Questions and answers on a small helical binder for PrtN

The target is the pyocin activator protein PrtN from Endozoicomonadaceae, possibly just one domain of it. Proteins of this family switch on the genes for pyocins, toxins that bacteria use against their rivals.

The site lies mostly on the target's N-terminal stretch. Leu5, Phe8 and Ala9 form a greasy patch on a helix, with the acidic Glu4 beside them. Met1 and Asn2 sit in a loop at one end, and Glu12, Lys13 and Pro14 in a loop at the other. Leu61 and Ser62, from a later helix, complete the site.

The binder is a 64-residue minibinder that meets this site with two helices. Everything below, structures and outcomes alike, is a model's prediction; nothing has been measured in a lab.

Target sequence: MNTELMLFAKYEKPYVRLEEVCDEFFGLCEKKAKAAAASQQLPVPVVRLTESRKSPMMIRLSDLASYLDTRHQTYSNTWEKVRSVR
Starting binder sequence: DASEETLEYMRSLIRELREKVKNASSGRERRKARMEYRFAMRLYRRLLRRFRREEQRRRGRGSQ

Folding the sequences together gives this model.
Amino acid sequence: MNTELMLFAKYEKPYVRLEEVCDEFFGLCEKKAKAAAASQQLPVPVVRLTESRKSPMMIRLSDLASYLDTRHQTYSNTWEKVRSVR
Amino acid sequence: DASEETLEYMRSLIRELREKVKNASSGRERRKARMEYRFAMRLYRRLLRRFRREEQRRRGRGSQ
């Protein structure tokens, strides 16, 4: 399954604003997500696409997709181990 | 142009999916890649129609 394609079906752009995704994918409100981005605590790179201080914090869709695939793999491995023991 | 940038992003992704179909190592992989390619083409066509409608609205606004 192509996670990037699924994300594009929803967001329809190559970069998304941090506030658009932070609650659903990181469980953080906008304020905490921005603080985490500033301290490099988020699991994906966050960029500003221009040099303006008003430029929004953005996440590349491909990086978000990679993060989700990695999370899925971690949970998939645990699920498989539980099934084989039982 | 934000619209053109988004369309080029999709064309690049579709190009990658086409190569994935071509280079698939199994029938299962090929079928999966072909499904993804078809889904991406539907999204691209929908996006293209949307951007054409938005462009027509901008032009129509100036015609009065």

Each variant is compared with the parent sequence, meaning the best design so far.

1. Q: Glu36, on the binder's second helix, hydrogen-bonds to the backbone of target Asn2 and rests against that residue. Lys32, one turn earlier, has no lasting contact. Do the mutations Glu36 to Phe and Lys32 to Arg, made together, disrupt the binder's association with the target?
A: Yes, association is predicted to be disrupted, and the parent sequence stays. The model settles on no reliable interface for this variant. Phe cannot replace the hydrogen bond from Glu36's side chain, which may be part of the cost, though the two mutations were not separated.

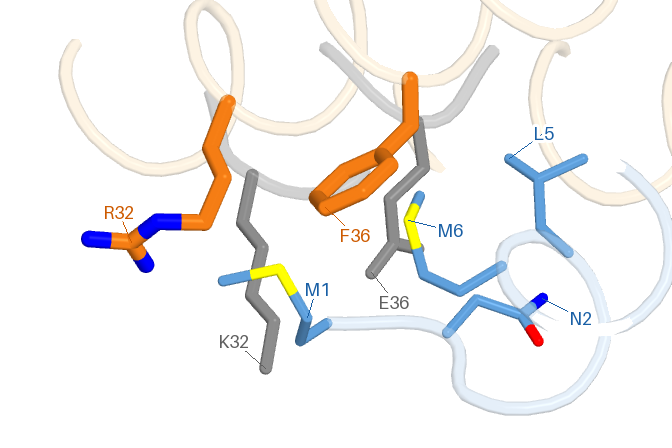
Close-up of Glu36 to Phe and Lys32 to Arg, with the old side chains in gray, the new ones in orange and target residues Met1, Asn2, Leu5 and Met6 in blue. Here and below, any dashes link polar atoms that lie close in one sampled model; the text goes by what most predictions agree on, which may be fewer bonds.

2. Q: Leu43 sits mid-way along the second helix, against target Leu5 and Ala9. Classify the effect of Leu43 to Ile on binding to the target as increased, decreased or unchanged.
A: Decreased, by prediction, so Leu43 is kept. No dependable pose comes with the variant. Ile is as greasy as Leu but branches closer to the backbone, so a poorer fit against the patch is a reasonable guess.

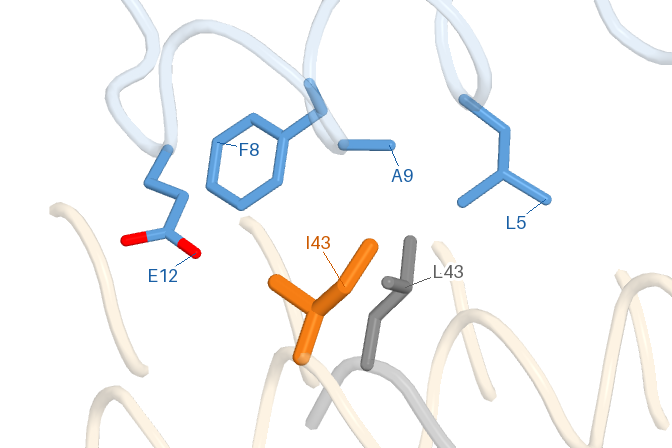
Close-up of Leu43 to Ile near target residues Leu5, Phe8, Ala9 and Glu12.

3. Q: This variant carries three mutations: Tyr9 to Ile, Glu36 to Met and Ala40 to Asp. Tyr9, on the first helix, hydrogen-bonds to target Glu4 and also touches Phe8 and Pro14. Glu36 holds the Asn2 backbone, and Ala40 lies against Leu5. Can I order it without worrying about losing binding?
A: No, binding likely drops, and by a large margin in the model. The parent sequence is unchanged. The predicted interface is too uncertain to read. The set removes two hydrogen-bonding side chains and puts a charge beside greasy Leu5, which may explain the fall, but no single mutation can be blamed.

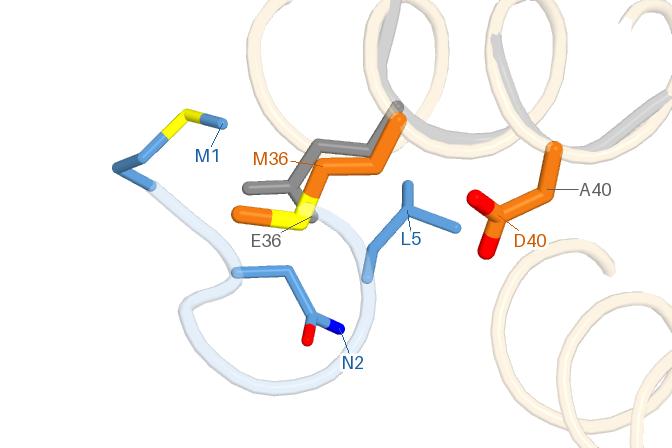
Close-up of Glu36 to Met and Ala40 to Asp, laid onto the earlier design's pose, near target residues Met1, Asn2 and Leu5.

4. Q: Arg50, toward the far end of the second helix, forms a salt bridge with target Glu12. Hey, Arg50 to Ile: good idea or bad idea for binding?
A: Bad idea; predicted binding drops sharply, and Arg50 stays. The model no longer commits to a way of docking. This mutation was made alone, so the loss belongs to it. The likely reason is charge: Ile cannot pair with an acidic Glu.

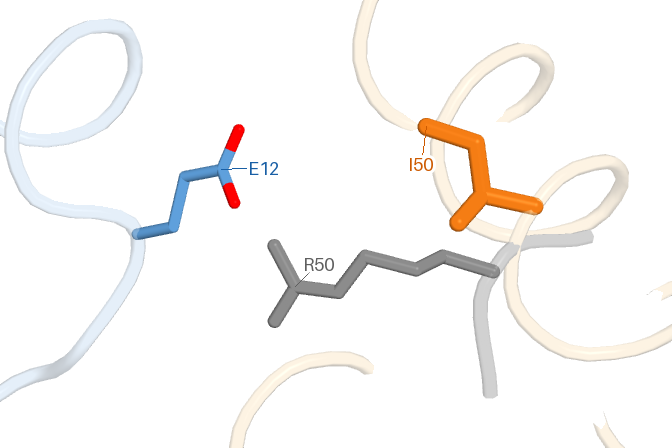
Close-up of Arg50 to Ile near target residue Glu12.

5. Q: Thr6, near the start of the first helix, touches target Phe8. Leu17, near that helix's other end, only grazes Asn2 and Leu5. Is it correct to say that the variant with Thr6 to Ser and Leu17 to Gln outperforms the parent sequence in binding the target?
A: Incorrect; performance is predicted to be on par, and the parent sequence is kept. Ser6 gives up Phe8 but hydrogen-bonds to the backbone of target Glu12, while Gln17 still brushes Asn2. The binder's own Glu5 also comes to rest on Pro14. These small gains and losses may simply cancel.

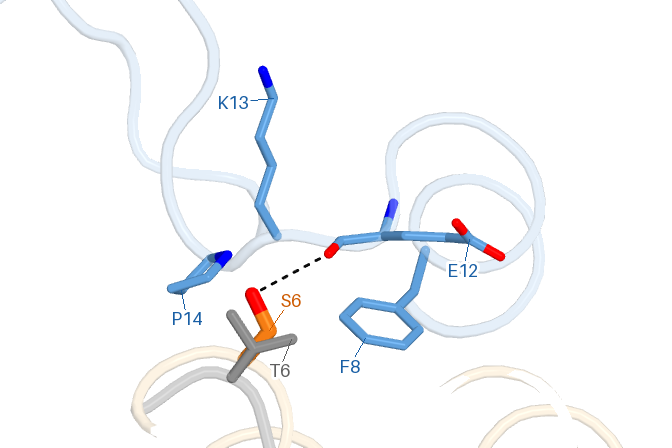
Close-up of Thr6 to Ser near target residues Phe8, Glu12, Lys13 and Pro14.

6. Q: Phe39 and Leu43, both on the second helix, cover target Leu5 and Ala9, while Lys32 touches nothing steadily. Do Phe39 to Leu, Leu43 to Tyr and Lys32 to Arg together disrupt the binder's association with the target?
A: Yes, strongly, according to the model, and none of the three is carried forward. The variant has no trustworthy interface. Two neighboring side chains on the greasy patch change size at once, which could spoil the packing, but their effects cannot be told apart.

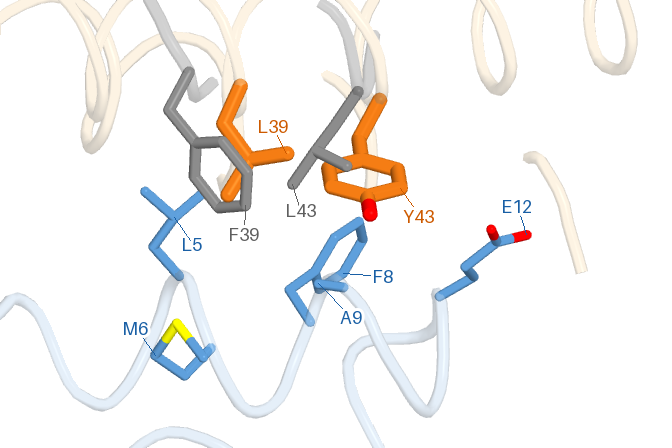
Close-up of Leu43 to Tyr and Phe39 to Leu near target residues Leu5, Met6, Phe8, Ala9 and Glu12.

7. Q: Glu16, on the first helix, has no steady partner on the target. Classify the effect of Glu16 to Arg on binding as increased, decreased or unchanged.
A: Increased, by prediction, and this variant becomes the new parent sequence. Arg16 forms a salt bridge with target Glu4. Swapping a negative side chain for a positive one near an acidic residue is the probable reason, and as a single mutation it earns the credit.

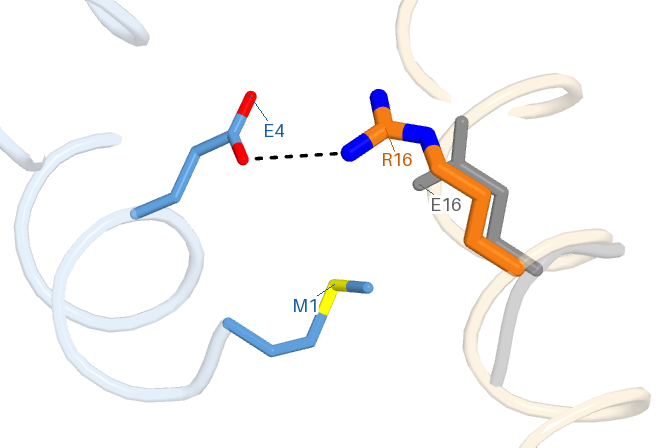
Close-up of Glu16 to Arg near target residues Met1 and Glu4.

8. Q: In the new parent sequence, Met10 lies on target Phe8, Glu36 on Asn2, and Phe39 on Leu5, Met6 and Ala9. Can I order Met10 to Tyr, Glu36 to Gln and Phe39 to Leu together without worrying about losing binding?
A: No, binding likely drops, and far, in the prediction. The parent sequence holds its place. The model is unsure where this variant would sit. Three contact residues change at once, one of them losing its aromatic ring and another its charge, so the cause stays open.

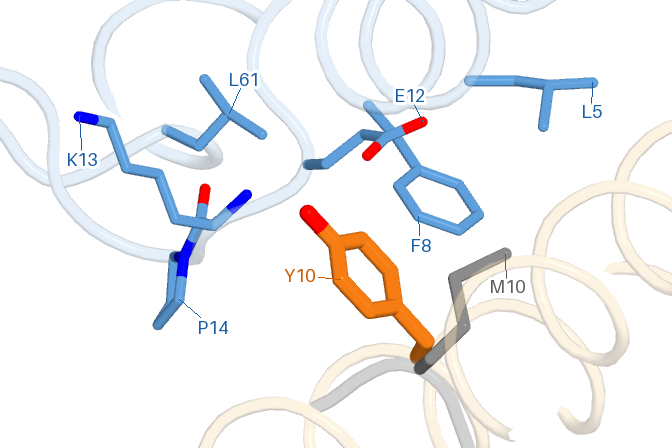
Close-up of Met10 to Tyr near target residues Leu5, Phe8, Glu12, Lys13, Pro14 and Leu61.

9. Q: Hey, Arg16 to Glu plus Glu36 to Lys: good idea or bad idea for binding? Arg16 holds the salt bridge to target Glu4, and Glu36 rests on Asn2.
A: Bad idea; predicted binding falls a long way, and both old residues stay. No interface can be read with confidence. Glu16 would place a negative charge near the target's own Glu4, a likely source of repulsion, though the Lys36 mutation may share the blame.

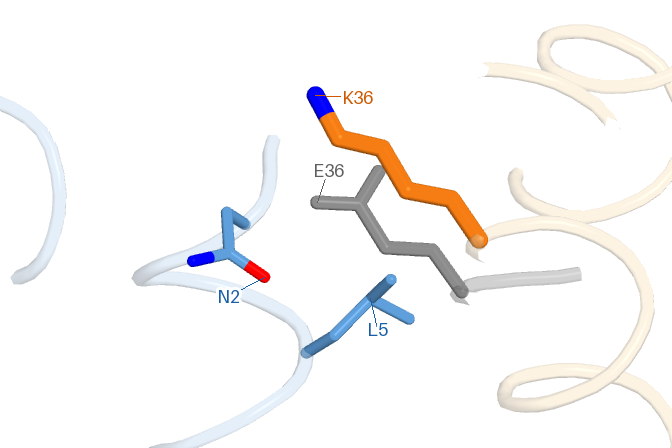
Close-up of Glu36 to Lys near target residues Asn2 and Leu5.

10. Q: Leu43 to Ile comes up again, now alongside Arg16. Here Leu43 touches only target Ala9. Is it correct to say that the variant outperforms the parent sequence in binding the target?
A: Incorrect; the model puts the two level, and Leu43 stays. Ile43 reaches both Phe8 and Ala9, and Arg46 gains a salt bridge with Glu12. A greasy side chain still covers the greasy patch, which may be why little changes. The same mutation looked harmful in the starting design, so its effect seems to depend on the surrounding sequence.

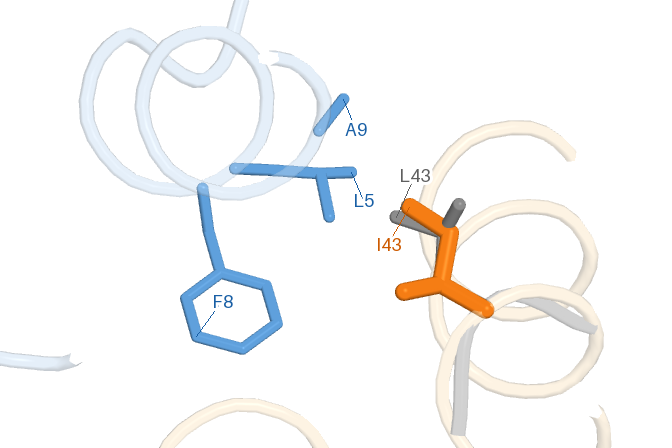
Close-up of Leu43 to Ile, in the Arg16 background, near target residues Leu5, Phe8 and Ala9.

11. Q: Thr6 touches target Phe8 and Pro14, Leu13 lies on Leu5, and Phe39 covers Leu5, Met6 and Ala9. Do Thr6 to Arg, Leu13 to Gln and Phe39 to Leu together disrupt the binder's association with the target?
A: Yes, severely, by prediction, and the parent sequence remains. The modelled pose is not reliable. Two of the three mutations put polar or charged groups where the binder met greasy residues, a plausible cause, but the variant cannot say which mutation matters most.

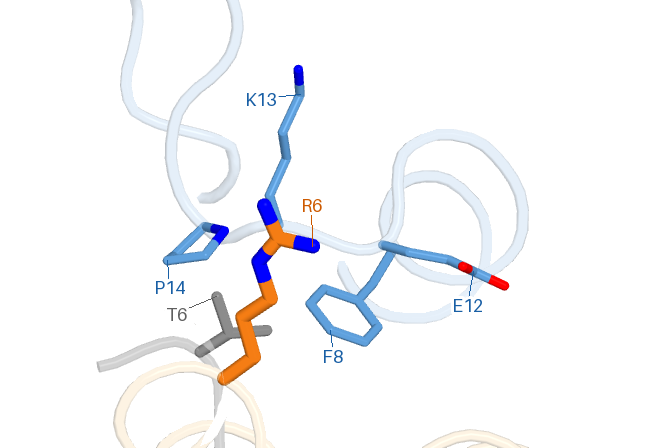
Close-up of Thr6 to Arg near target residues Phe8, Glu12, Lys13 and Pro14.

12. Q: Met41 is on the second helix but has no steady contact with the target. Classify the effect of Met41 to Leu on binding as increased, decreased or unchanged.
A: Unchanged, as far as the model can tell, and Met41 is kept. Leu41 has no steady target contact either. One greasy side chain replaces another away from the interface, so a flat result is unsurprising.

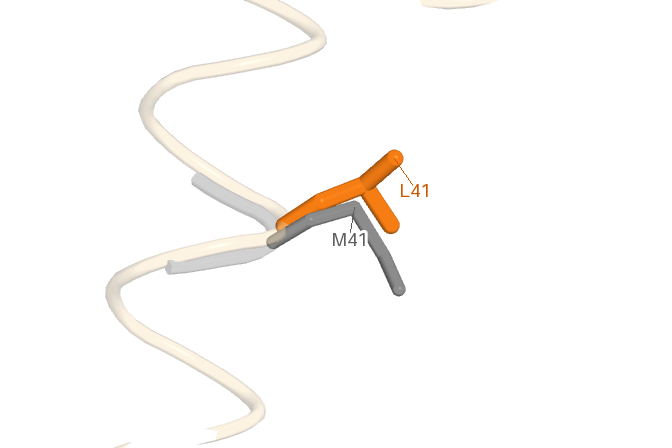
Close-up of Met41 to Leu, where no target residue is close enough to be drawn.

13. Q: Arg16 forms the salt bridge with target Glu4, and Arg46, on the second helix, lightly touches Glu12. Can I order Arg16 to Ala with Arg46 to Pro without worrying about losing binding?
A: No, binding likely drops, and the parent sequence stays. Neither new residue holds a steady contact, and Phe39 lets go of Ala9. Ala cannot form a salt bridge, and Pro tends to break helices, so either mutation could be responsible.

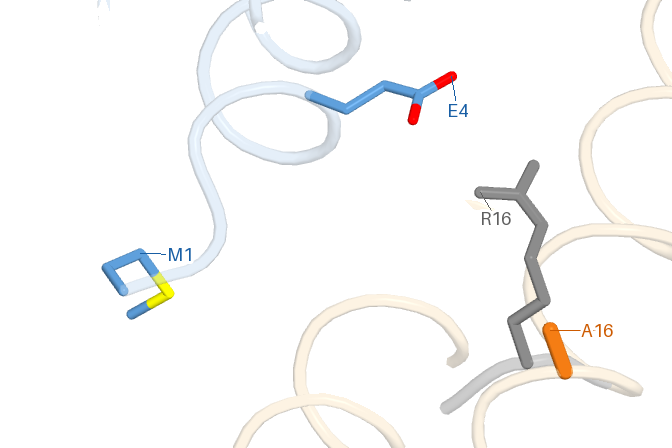
Close-up of Arg16 to Ala near target residues Met1 and Glu4.

14. Q: Hey, Leu17 to Ile, Leu43 to Ala and Leu47 to Val: good idea or bad idea for binding? Leu17 skims target Leu5, Leu43 lies on Ala9, and Leu47, a turn further along, covers Phe8 and Glu12.
A: Bad idea; binding is predicted to drop, and all three Leu residues stay. Ile17 still skims Leu5, but Ala43 touches nothing steadily and Val47 keeps Glu12 while losing Phe8. Smaller side chains probably leave the greasy patch less covered, though the shares of each are unknown.

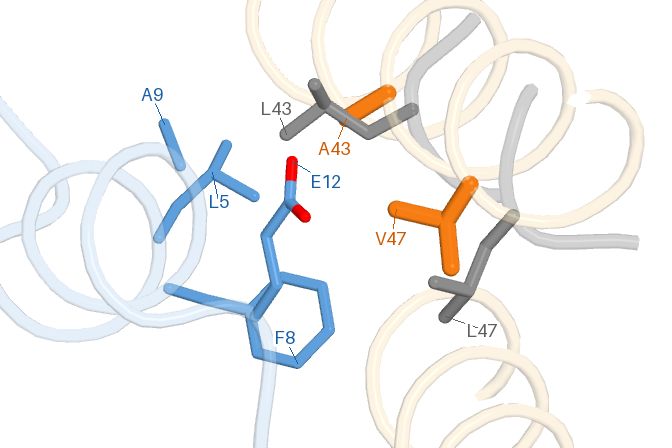
Close-up of Leu47 to Val and Leu43 to Ala near target residues Leu5, Phe8, Ala9 and Glu12.

15. Q: Lys20, late in the first helix, and Lys32, early in the second, both lack steady target contacts. Is it correct to say that the variant with Lys20 to Asp and Lys32 to Gln outperforms the parent sequence in binding the target?
A: Correct; it is predicted to do better, and it becomes the new parent sequence. Asp20 makes a faint contact with Asn2 and Gln32 with Met1, while Leu17 now rests firmly on Asn2. These modest contacts do not fully explain the gain, and the two mutations cannot be ranked.

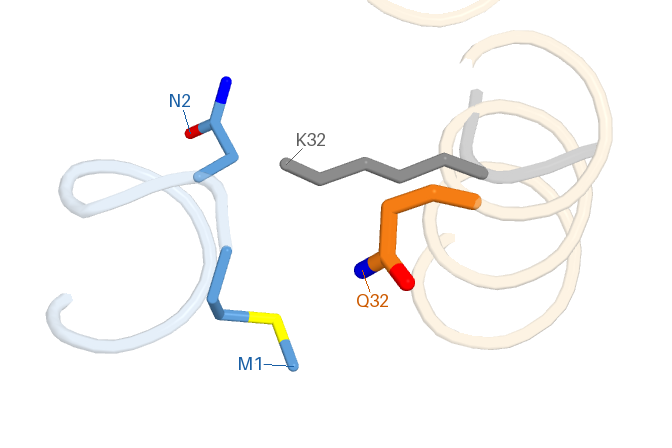
Close-up of Lys32 to Gln near target residues Met1 and Asn2.

16. Q: Tyr9 hydrogen-bonds to target Glu4 and also meets Phe8 and Pro14. Leu13 touches Glu4 and Leu5, and Glu36 touches Met1 and Asn2, with a hydrogen bond to the Asn2 backbone. Do Tyr9 to Trp, Leu13 to Val and Glu36 to Asp together disrupt the binder's association with the target?
A: Yes, heavily, in the model, and the parent sequence is retained. The prediction offers no firm interface. Trp is aromatic but larger than Tyr, and Val is smaller than Leu, so a disturbed fit on the first helix is possible. The three were not tested apart.

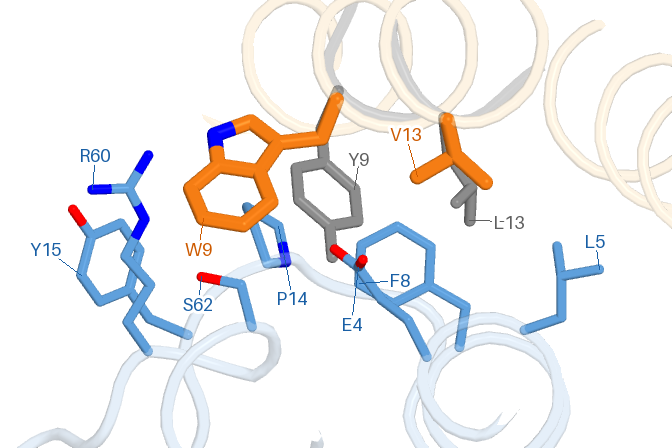
Close-up of Tyr9 to Trp and Leu13 to Val near target residues Glu4, Leu5, Phe8, Pro14, Tyr15, Arg60 and Ser62.

17. Q: Leu17 rests on target Asn2, and Leu47 covers Phe8 and Glu12. Classify the effect of Leu17 to Phe with Leu47 to Arg on binding as increased, decreased or unchanged.
A: Decreased, and by a wide margin, the model says, so both Leu residues remain. Phe17 touches Asn2 and Leu5, Arg47 forms a salt bridge with Glu12, and Phe39 picks up Met1. Against that, Arg47 no longer covers Phe8, Leu13 loses Leu5, Phe39 loses Met6, and Leu43 loses Phe8. The new charge pair apparently does not repay the lost greasy packing.

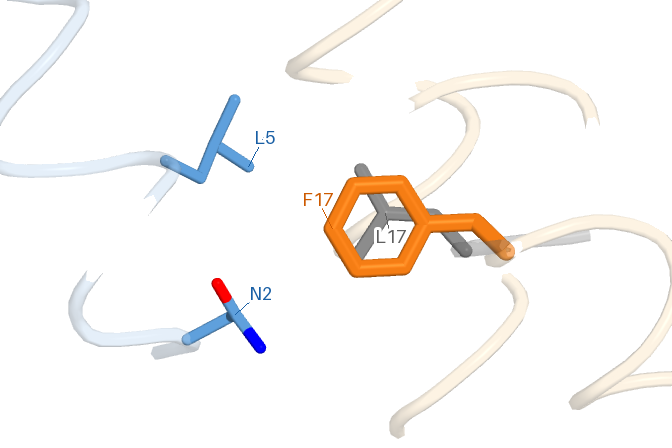
Close-up of Leu17 to Phe near target residues Asn2 and Leu5.

18. Q: Asp1, in the loop at the binder's start, and Met35, on the second helix, have no steady target contact. Glu36 touches Met1 and Asn2 and hydrogen-bonds to the Asn2 backbone. Can I order Asp1 to Ser, Met35 to Ala and Glu36 to Asp together without worrying about losing binding?
A: Yes, binding should improve, by prediction, and this variant becomes the new parent sequence. Asp36 keeps the hydrogen bond to the Asn2 backbone and lies against Met1 and Leu5. Phe39 trades Met6 for Met1, while Ser1 and Ala35 stay clear of the target. Asp keeps the acidic group of Glu on a shorter side chain, which may suit this spot, but the gain belongs to the set.

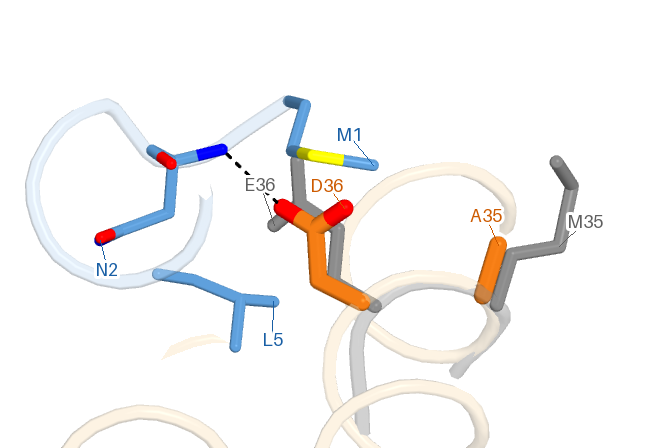
Close-up of Glu36 to Asp and Met35 to Ala near target residues Met1, Asn2 and Leu5.

19. Q: Leu43, touching target Ala9, faces Ile once more, now in the newest parent sequence. Hey, Leu43 to Ile: good idea or bad idea for binding?
A: Neither, really. Binding is predicted to hold steady, and Leu43 stays. Ile43 touches Phe8 as well as Ala9, yet the extra contact brings no predicted gain. Similar size and greasiness probably make the two interchangeable here.

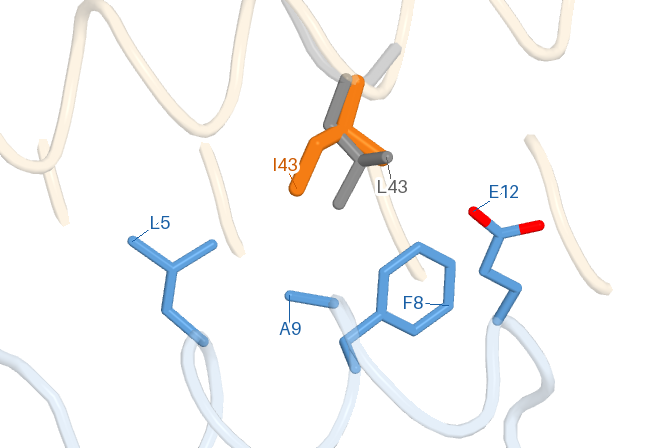
Close-up of Leu43 to Ile, in the Asp36 background, near target residues Leu5, Phe8, Ala9 and Glu12.

The best design overall is therefore the one carrying Asp1 to Ser, Glu16 to Arg, Lys20 to Asp, Lys32 to Gln, Met35 to Ala and Glu36 to Asp. It is predicted to bind far better than the starting design, with a confidently modelled interface.

Final binder sequence: SASEETLEYMRSLIRRLREDVKNASSGRERRQARADYRFAMRLYRRLLRRFRREEQRRRGRGSQ

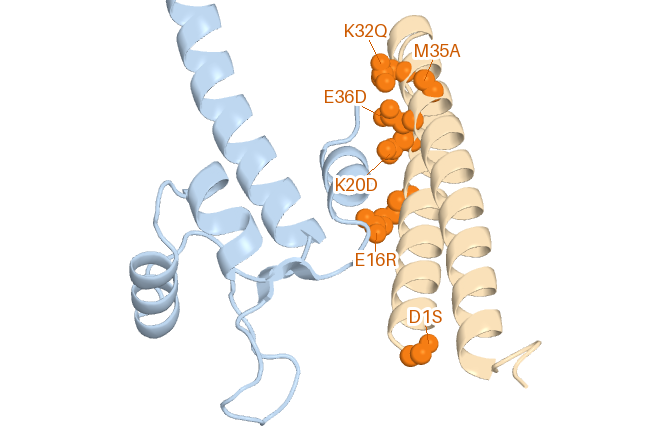
The whole final complex, with the target in pale blue, the binder in pale orange and the side chains that differ from the start shown as orange spheres.

What does this target want from a binder? The predictions favor a greasy center with well-placed charges around it.

For the center, they favor keeping Met10, Leu13, Phe39, Ala40, Leu43 and Leu47 over target Leu5, Phe8 and Ala9. Replacements at these positions mostly came in losing variants, usually in company, so their separate costs are uncertain. Leu43 to Ile is the exception: tested alone, it hurt the starting design but was neutral in two later ones. Tyr9, which joins aromatic packing to a hydrogen bond with Glu4, also looks worth keeping, since neither Ile nor Trp appeared in a successful variant.

For the edges, the clearest lessons come from single mutations. A positive side chain at position 16 suits target Glu4, and Arg50 suits Glu12. At position 36, an acidic side chain that can hydrogen-bond to the Asn2 backbone is favored. Asp appears there in the best design, though it also appeared in one poor combination, while Phe, Met, Gln and Lys appeared only in losing ones.

What to avoid, on these predictions, is losing the positive charge facing Glu4 or Glu12, or trading greasy cover on Phe8 for another charge. Positions off the interface, such as 41, seem more forgiving.